Biochemist: The target is the small subunit of a bacterial acetolactate synthase, possibly just one domain of it: MSAARPAPAADPIGTHAISVFVNNKPGVLVRVALVFARRGFNIESLVVSPGVEDRFSRMTITCSGRRDDLVQVVKQVAKLIDVVHAIDHTRA

The starting design is a 90-residue minibinder: QEYVFDLKPDNDNEKVINKIRRNKKQLIKFLEDNKGRLKSPDFVALVRFAAAIVLSFAERHADQSPEIKKEVKQLKKDLKKINKRIEKAQ

Predicted structure:
Amino acid sequence: MSAARPAPAADPIGTHAISVFVNNKPGVLVRVALVFARRGFNIESLVVSPGVEDRFSRMTITCSGRRDDLVQVVKQVAKLIDVVHAIDHTRA
Amino acid sequence: QEYVFDLKPDNDNEKVINKIRRNKKQLIKFLEDNKGRLKSPDFVALVRFAAAIVLSFAERHADQSPEIKKEVKQLKKDLKKINKRIEKAQ
């Protein structure tokens, strides 16, 4: 019976990594920043890999927060025009 | 080439100052390694995004000590120089 009862009420603060692959448009990058800021996520690192011919970039943002909040951030970022990918690489 | 910015909050004033300085060095290295791209509005948007994140980290710690506040003030001056360089290249 223990295996049939996951702990859905436990949503501890964890370290999460989100990869974002975007068109390098000023409006897109501002909107990505606003999604994180409005949700109050503590960004712990930013890794930037500029793309070919300056049109695309991969950014990896690591942050601390609850997984349910992160899922919503990833969904909101993925809805932005010119965001090609937003991939949650969450680790416990 | 990857450029890494450490933005983890810290209560140790010396560690915060070192992070501000290292993040600034990373931003400058990012700009220098890619200076041939400064005519691209898309590349400039990425530089300005990274600069904003670096500044936000520093400003969140500014009231933690007078030494950090001085470092934030210096960072703002250096970011103004970067912005002038971007404007001149366009």

How does it sit on the target?

Structural biologist: The structures and binding effects here all come from computation rather than measurement. The binder lays its N-terminal strand alongside a target strand. Backbone hydrogen bonds join binder Y3 to target V48, binder F5 to target L46, and binder L7 and K8, in the following loop, to target E44.

From the binder's first helix, F30 rests on target V48 and P50, while R37 forms a salt bridge with target D54, which also hydrogen-bonds to binder S40. Along the second helix, binder D42 meets target N24, binder A45 meets target P26, and binder L46 and F49 cover a hydrophobic patch around target L29.

Biochemist: Could E2N give the binder a tighter hold on the target?

Structural biologist: No, the predicted hold stays similar. Near the binder's N-terminus, asparagine lies against target V47 as glutamate does and adds a hydrogen bond to target S49. That bond may do little more than replace one with water. The starting design stays.

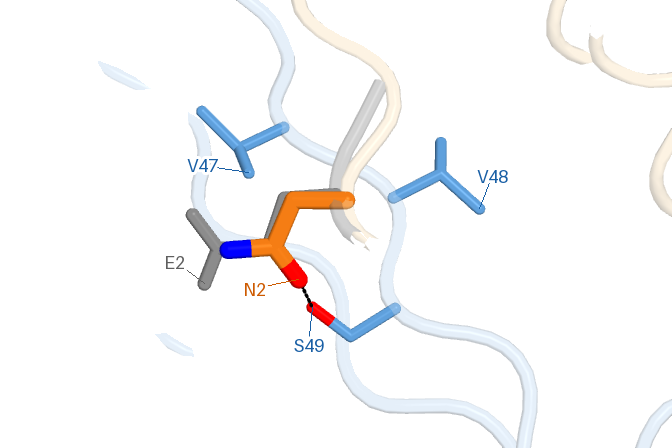
E2N beside target V47, V48 and S49, with the old side chain gray, the new one orange and target residues blue. Throughout, dashed lines are the polar contacts of just the one model drawn; the description keeps to bonds found in a majority of the models.

Biochemist: Does the A50P mutant retain, exceed or fall short of the starting design's binding?

Structural biologist: It exceeds it by far in the prediction. In the second helix, alanine only grazes target L46, and proline grazes target L46 and V48. Elsewhere, binder F5 gains target V48 and binder D42 gains target R55, while binder L46 loses target L29. Proline often bends a helix, so it may help by reseating its neighbours. A50P is carried forward.

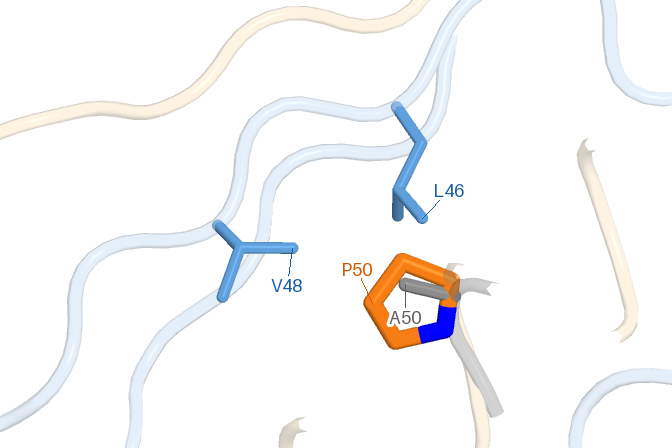
A50P with target L46 and V48.

Biochemist: Rank the mutant with V47F, F49M and I53K against the best design so far: which binds more strongly?

Structural biologist: The mutant is predicted to be stronger. All three lie in the second helix. Binder F49 touches target L29, A33, L46 and M59, whereas methionine touches target N24, V28, L29 and M59, perhaps because a flexible chain follows that surface more easily. Binder position 53 goes from brushing target I43 to resting on target L29, and position 47 has no lasting contact either way. No mutation can be credited alone, and all three are kept.

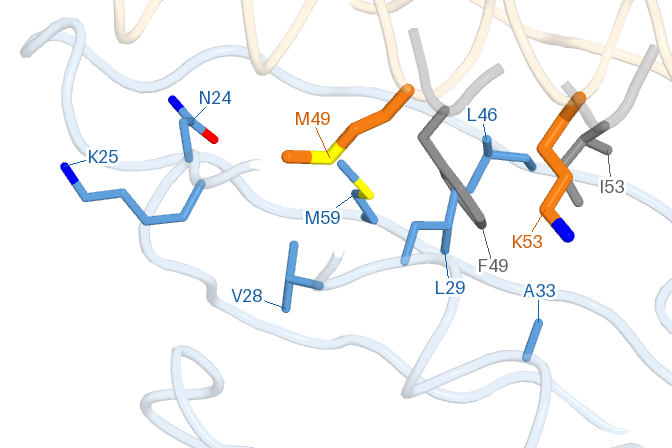
F49M and I53K among target N24, V28, L29, A33, L46 and M59.

Biochemist: Does K8A make this binder stickier?

Structural biologist: No, it is modelled as far less sticky. In the loop after the binder's strand, alanine keeps both the backbone hydrogen bond and the packing that lysine has with target E44. Losing a positive charge near that glutamate might matter, but the contacts themselves don't explain the drop.

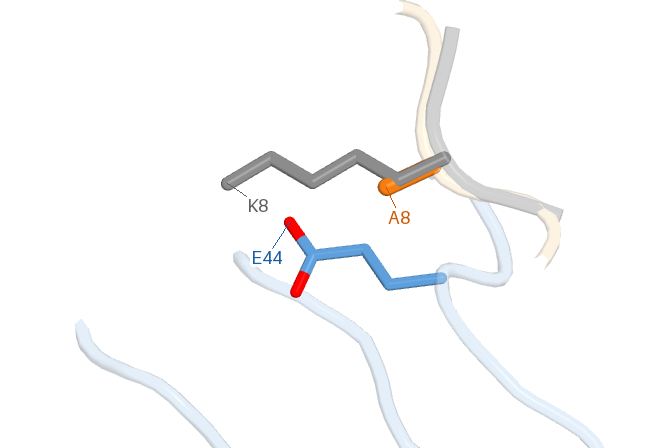
K8A next to target E44.

Biochemist: If the best design so far acquires E2K, Y3I and K8N, which way does binding move?

Structural biologist: Sharply downward, by the prediction. Beforehand, binder E2 touches target V47, binder Y3 pairs with target V48 and leans on target P50, and binder K8 holds target E44. The mutant cannot be placed reliably, so its contacts are unknown. Changing both ends of the strand may unsettle the pairing.

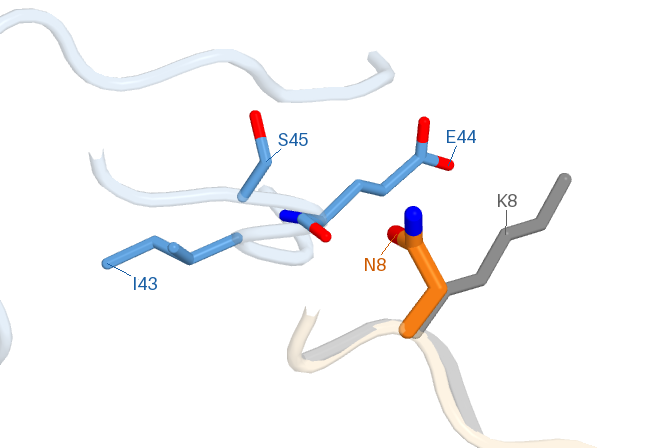
K8N near target I43, E44 and S45, with the mutant laid onto the earlier design's pose.

Biochemist: Is the mutant with Q1F, F5D and K8R worth synthesizing if my goal is tighter binding?

Structural biologist: No, it is expected to bind far worse, and it has no dependable pose. Binder Q1 only skims the target, and arginine preserves the charge of K8. Binder F5, however, lies on target L46 and V48, where aspartate would put a charge against hydrophobic side chains. That makes F5D a suspect, though it isn't isolated.

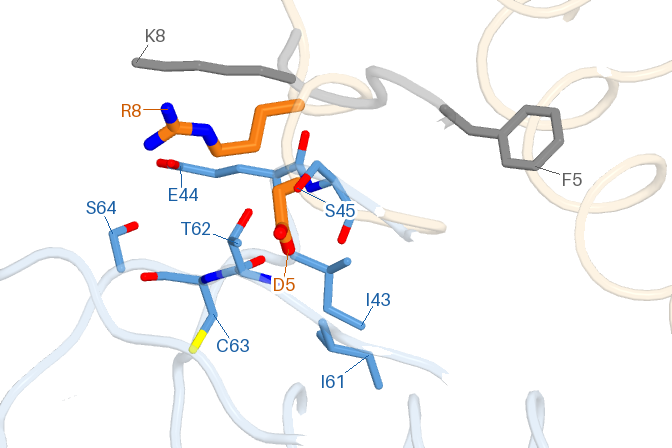
F5D and K8R overlaid on the earlier pose, near target I43 to S45 and I61 to S64.

Biochemist: Could D6L, L7I and R37N tighten the hold?

Structural biologist: No, the computed hold is much looser. Binder position 6 remains marginal, and isoleucine at 7 keeps the backbone bond to target E44 while adding target I43. Binder R37 bonds to the backbone of target G51 and pairs with target D54, but the short, neutral asparagine scarcely reaches D54. Binder S40 also lets go of that aspartate, and binder F5 loses target L46. These losses plausibly outweigh a new salt bridge from binder K8 to target E44.

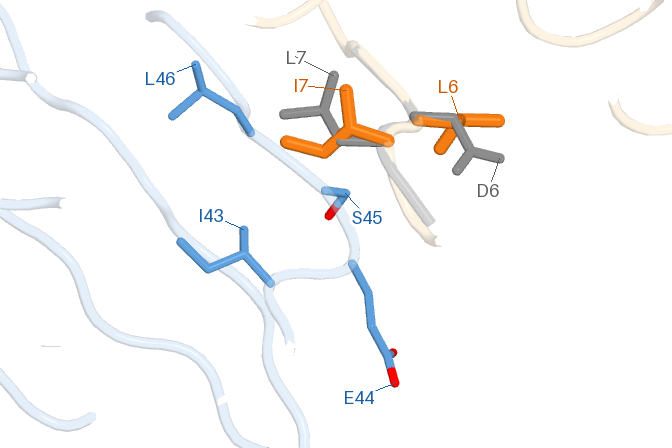
L7I and D6L alongside target I43, E44, S45 and L46.

Biochemist: Does L7Q retain, exceed or fall short of the best design so far?

Structural biologist: Its predicted binding falls far short. Glutamine keeps leucine's backbone bond to target E44, but binder F5 loses target L46 and binder M49 loses target N24. A hydrophobic side chain in this loop may help hold the surrounding packing in place.

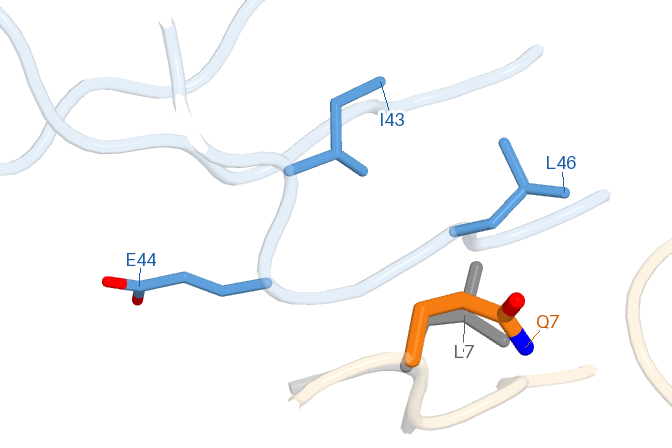
L7Q with target I43, E44 and L46.

Biochemist: Which binds more strongly, the best design so far or a mutant with Y3W, D6E and F43Y?

Structural biologist: The best design so far, by a wide predicted margin. There, binder Y3 sits on target P50, binder D6 hardly meets target E44, and binder F43, in the second helix, touches target D54. Each replacement is larger, so crowding is possible, but without a trustworthy pose the cause stays open.

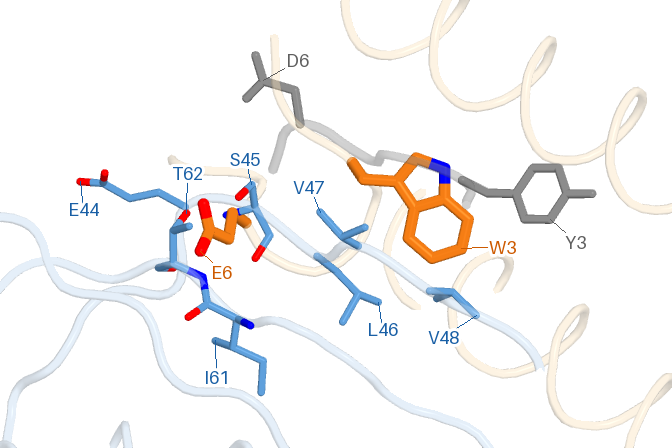
Y3W and D6E superimposed on the earlier pose, near target E44 to V48, I61 and T62.

Biochemist: Do E2L, D42E and K53R make the binder stickier?

Structural biologist: No, much less sticky in the model. Binder position 2 moves from target V47 to S49, and binder position 53 from target L29 to I43 and L46. Binder D42 has a salt bridge with target K25 and touches target D54 and R55; glutamate instead lies along target N24, K25 and P26 without the bridge. The bond from binder S40 to target D54 also goes. Length may matter as well as charge at 42, though the other mutations could contribute.

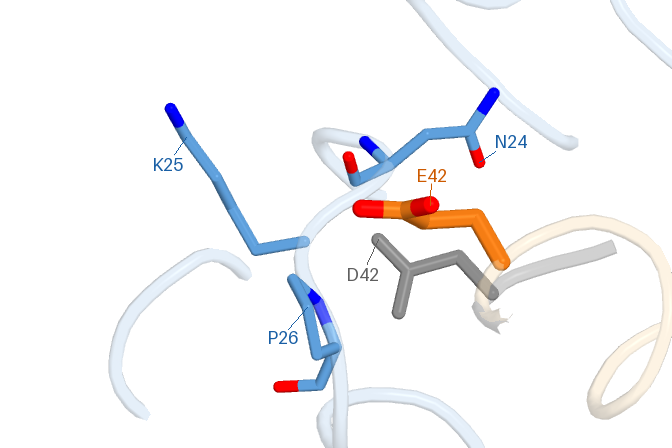
D42E by target N24, K25 and P26, with the old binder laid onto the new pose.

Biochemist: Suppose the binder acquires L46F. Where does binding go?

Structural biologist: Steeply downward, according to the prediction. This second-helix leucine fits among target N24, V48, P50 and S57. Phenylalanine keeps those and adds target L29 and S49, but binder F5 loses target V48, and binder D42 loses target R55 and its bridge to target K25. The larger ring may wedge neighbouring contacts apart.

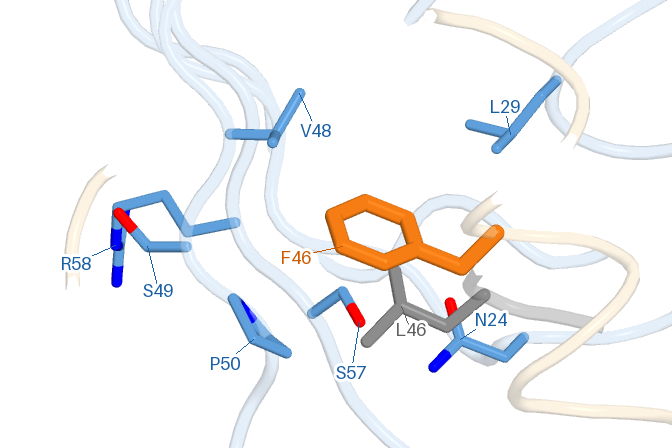
L46F amid target N24, L29, V48, S49, P50 and S57.

Biochemist: For tighter binding, is the mutant with M49F, P50A and K53I worth making?

Structural biologist: No, it is predicted to bind far worse. It restores the starting sequence except for binder F47. Phenylalanine at 49 trades target N24 and V28 for A33 and L46, alanine at 50 gives up proline's contact with target V48, and isoleucine at 53 meets target L46 instead of L29. The bridge from binder D42 to target K25 disappears too. This suggests that V47F alone cannot sustain the earlier gains.

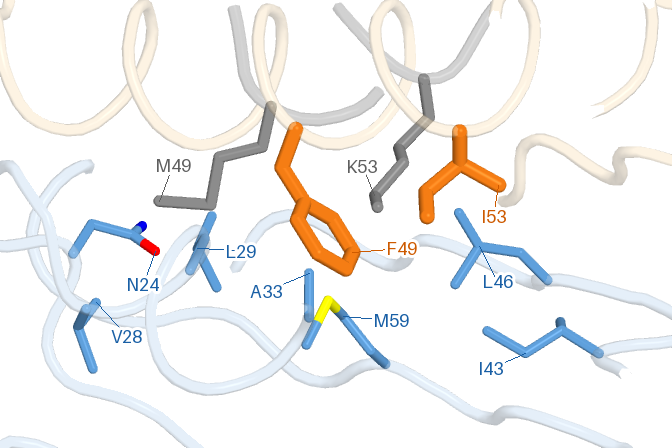
M49F and K53I with target N24, V28, L29, A33, I43, L46 and M59.

Biochemist: Could F30Y give a tighter hold?

Structural biologist: No, a far looser one is predicted. Both rings reach from the first helix to target V48 and P50. With tyrosine, despite some new packing elsewhere, binder F5 loses target V48, and the hydrogen bonds from binder R37 to target G51 and binder S40 to target D54 vanish. Accommodating the polar hydroxyl may shift the binder against that target loop.

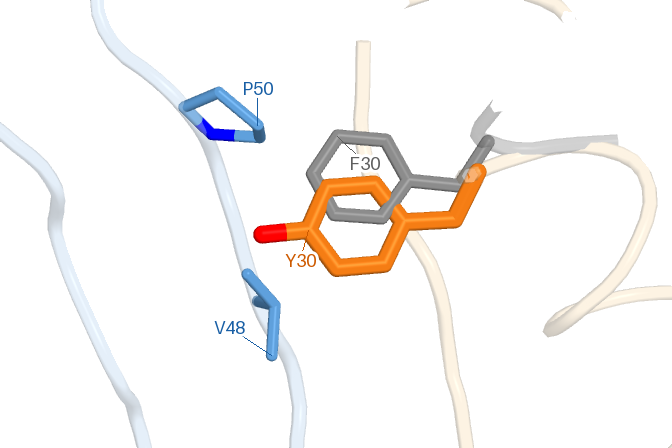
F30Y against target V48 and P50.

Biochemist: With N34G, R37K and D42E, does binding match, exceed or fall short of the best design so far?

Structural biologist: It is computed to fall far short. Binder position 34 has no persistent contact before or after, though glycine can destabilize a helix. Lysine at 37 keeps the bridge to target D54 but lacks arginine's bond to target G51. Glutamate at 42 again forgoes the bridge to target K25, and binder S40 leaves target D54. Conserving charge seems insufficient for this polar network.

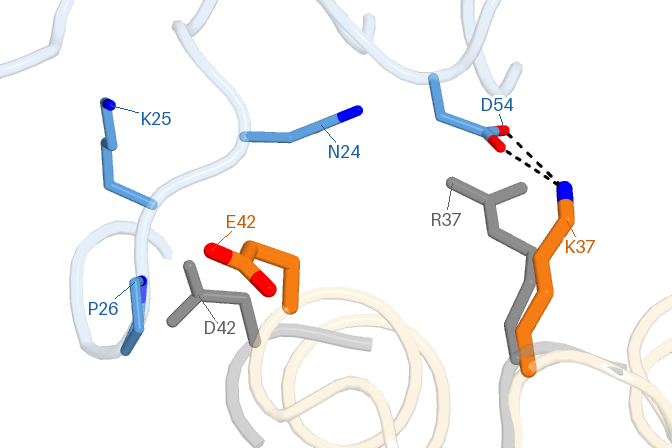
D42E and R37K near target N24, K25, P26 and D54, with the old binder fitted onto the new pose.

Biochemist: How does a mutant with R37D, D42E and M49V rank against the best design so far?

Structural biologist: The mutant is predicted to be much weaker. Aspartate at 37 replaces the bridge to target D54 with a nearby like charge, which probably repels. Glutamate at 42 touches only target N24, and the short valine at 49 meets target L29 and V30 but loses methionine's reach to target N24, V28 and M59. Any of these could hurt.

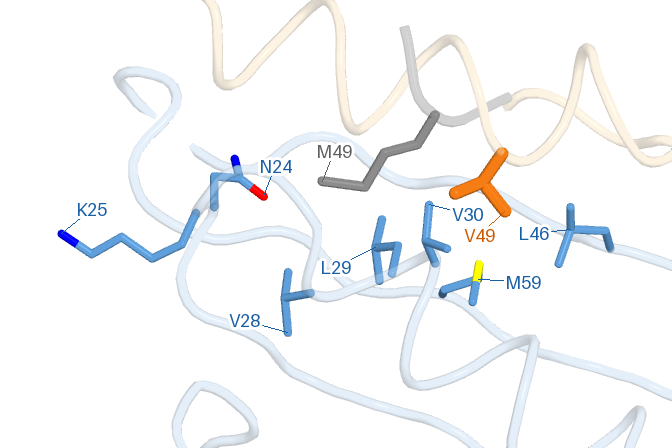
M49V among target N24, V28, L29, V30 and M59.

Biochemist: Is the binder stickier with Y3L, D6H and A45Y?

Structural biologist: No, it is expected to be far less sticky, and its placement is uncertain. The strand loses the ring that rests on target P50, while binder D6 has little contact to lose. Binder A45 sits against target K25 and P26, where tyrosine may not fit, though that is only an inference.

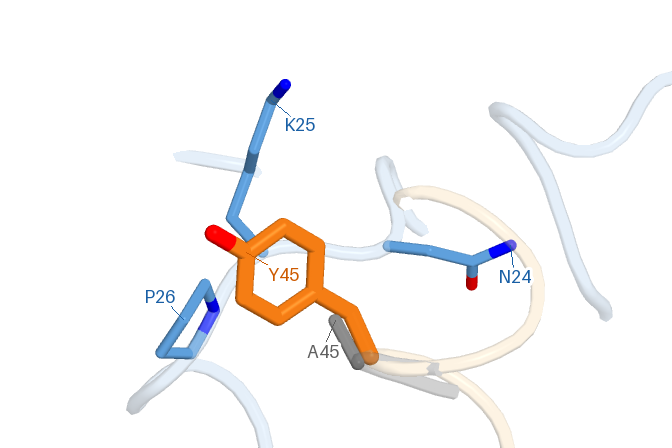
A45Y placed on the earlier pose, beside target N24, K25 and P26.

Biochemist: If L7S, K8Y and F30H go in, which direction does binding take?

Structural biologist: Far downward in the prediction, again without a reliable pose. Binder L7 and K8 normally bond to the backbone of target E44, and binder F30 covers target V48 and P50. Serine and histidine bring polarity to hydrophobic positions, and tyrosine removes a charge, but their effects can't be separated.

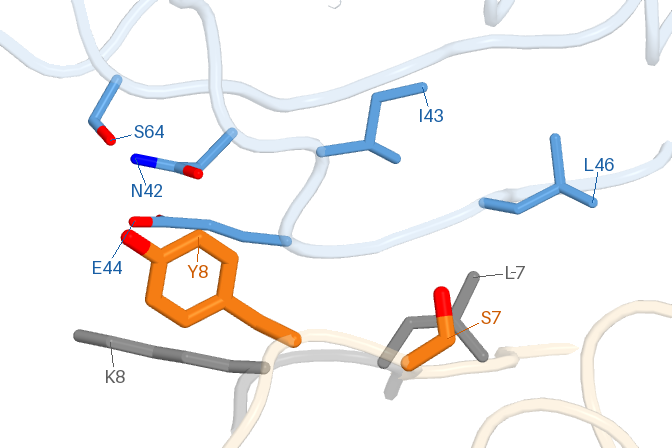
L7S and K8Y mapped onto the earlier pose, near target N42, I43, E44, L46 and S64.

Biochemist: Is a mutant with F30M, K53I and S65A worth synthesizing for tighter binding?

Structural biologist: Yes, likely worth it, as it is predicted to bind better. Methionine at 30 touches target V48 and P50 more lightly than phenylalanine. Isoleucine at 53 keeps lysine's contact with target L29, and binder loop position 65 has no stable contact either way. Binder L7 regains packing against target E44 and S45. A flexible residue at 30 or a hydrophobic partner for target L29 may help the binder settle, but neither is isolated. All three are kept.

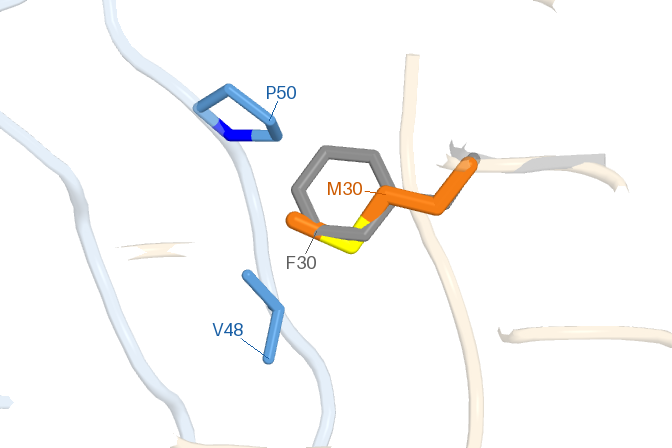
F30M beside target V48 and P50.

Biochemist: Which design is best overall?

Structural biologist: That one, which is predicted to bind far better than the start, with a confidently modelled interface. It carries F30M, V47F, F49M, A50P and S65A, with position 53 back to isoleucine: QEYVFDLKPDNDNEKVINKIRRNKKQLIKMLEDNKGRLKSPDFVALFRMPAAIVLSFAERHADQAPEIKKEVKQLKKDLKKINKRIEKAQ

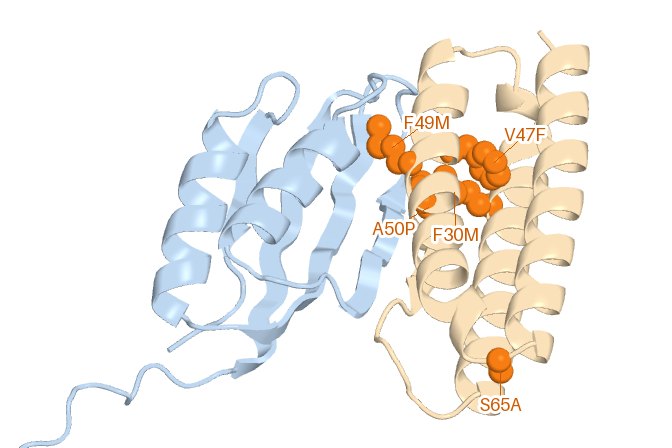
The whole final complex, with the target pale blue, the binder pale orange and side chains that differ from the start as orange spheres.

Biochemist: What does this target want from a binder?

Structural biologist: The predictions favor backbone pairing along target E44 to V48, with aromatic Y3 and F5, hydrophobic L7 and lysine at 8 on the binder. They also favor a precise polar network: binder R37 and S40 holding target D54, and the short binder D42 bridging to target K25.

Over the surface around target L29 and V48, they favor small A45, leucine at 46 and proline at 50 on the binder, proline being the only mutation that helps when tried alone. Methionines at 30 and 49 and isoleucine at 53 are supported only in combinations.

They argue against polar side chains at binder positions 5, 7 and 30, extra bulk at 45 and 46, and replacing K8, R37 or D42, even with the same charge. The clearest warnings are K8A, L7Q, F30Y and L46F, each of which alone greatly weakens predicted binding while keeping its own contacts.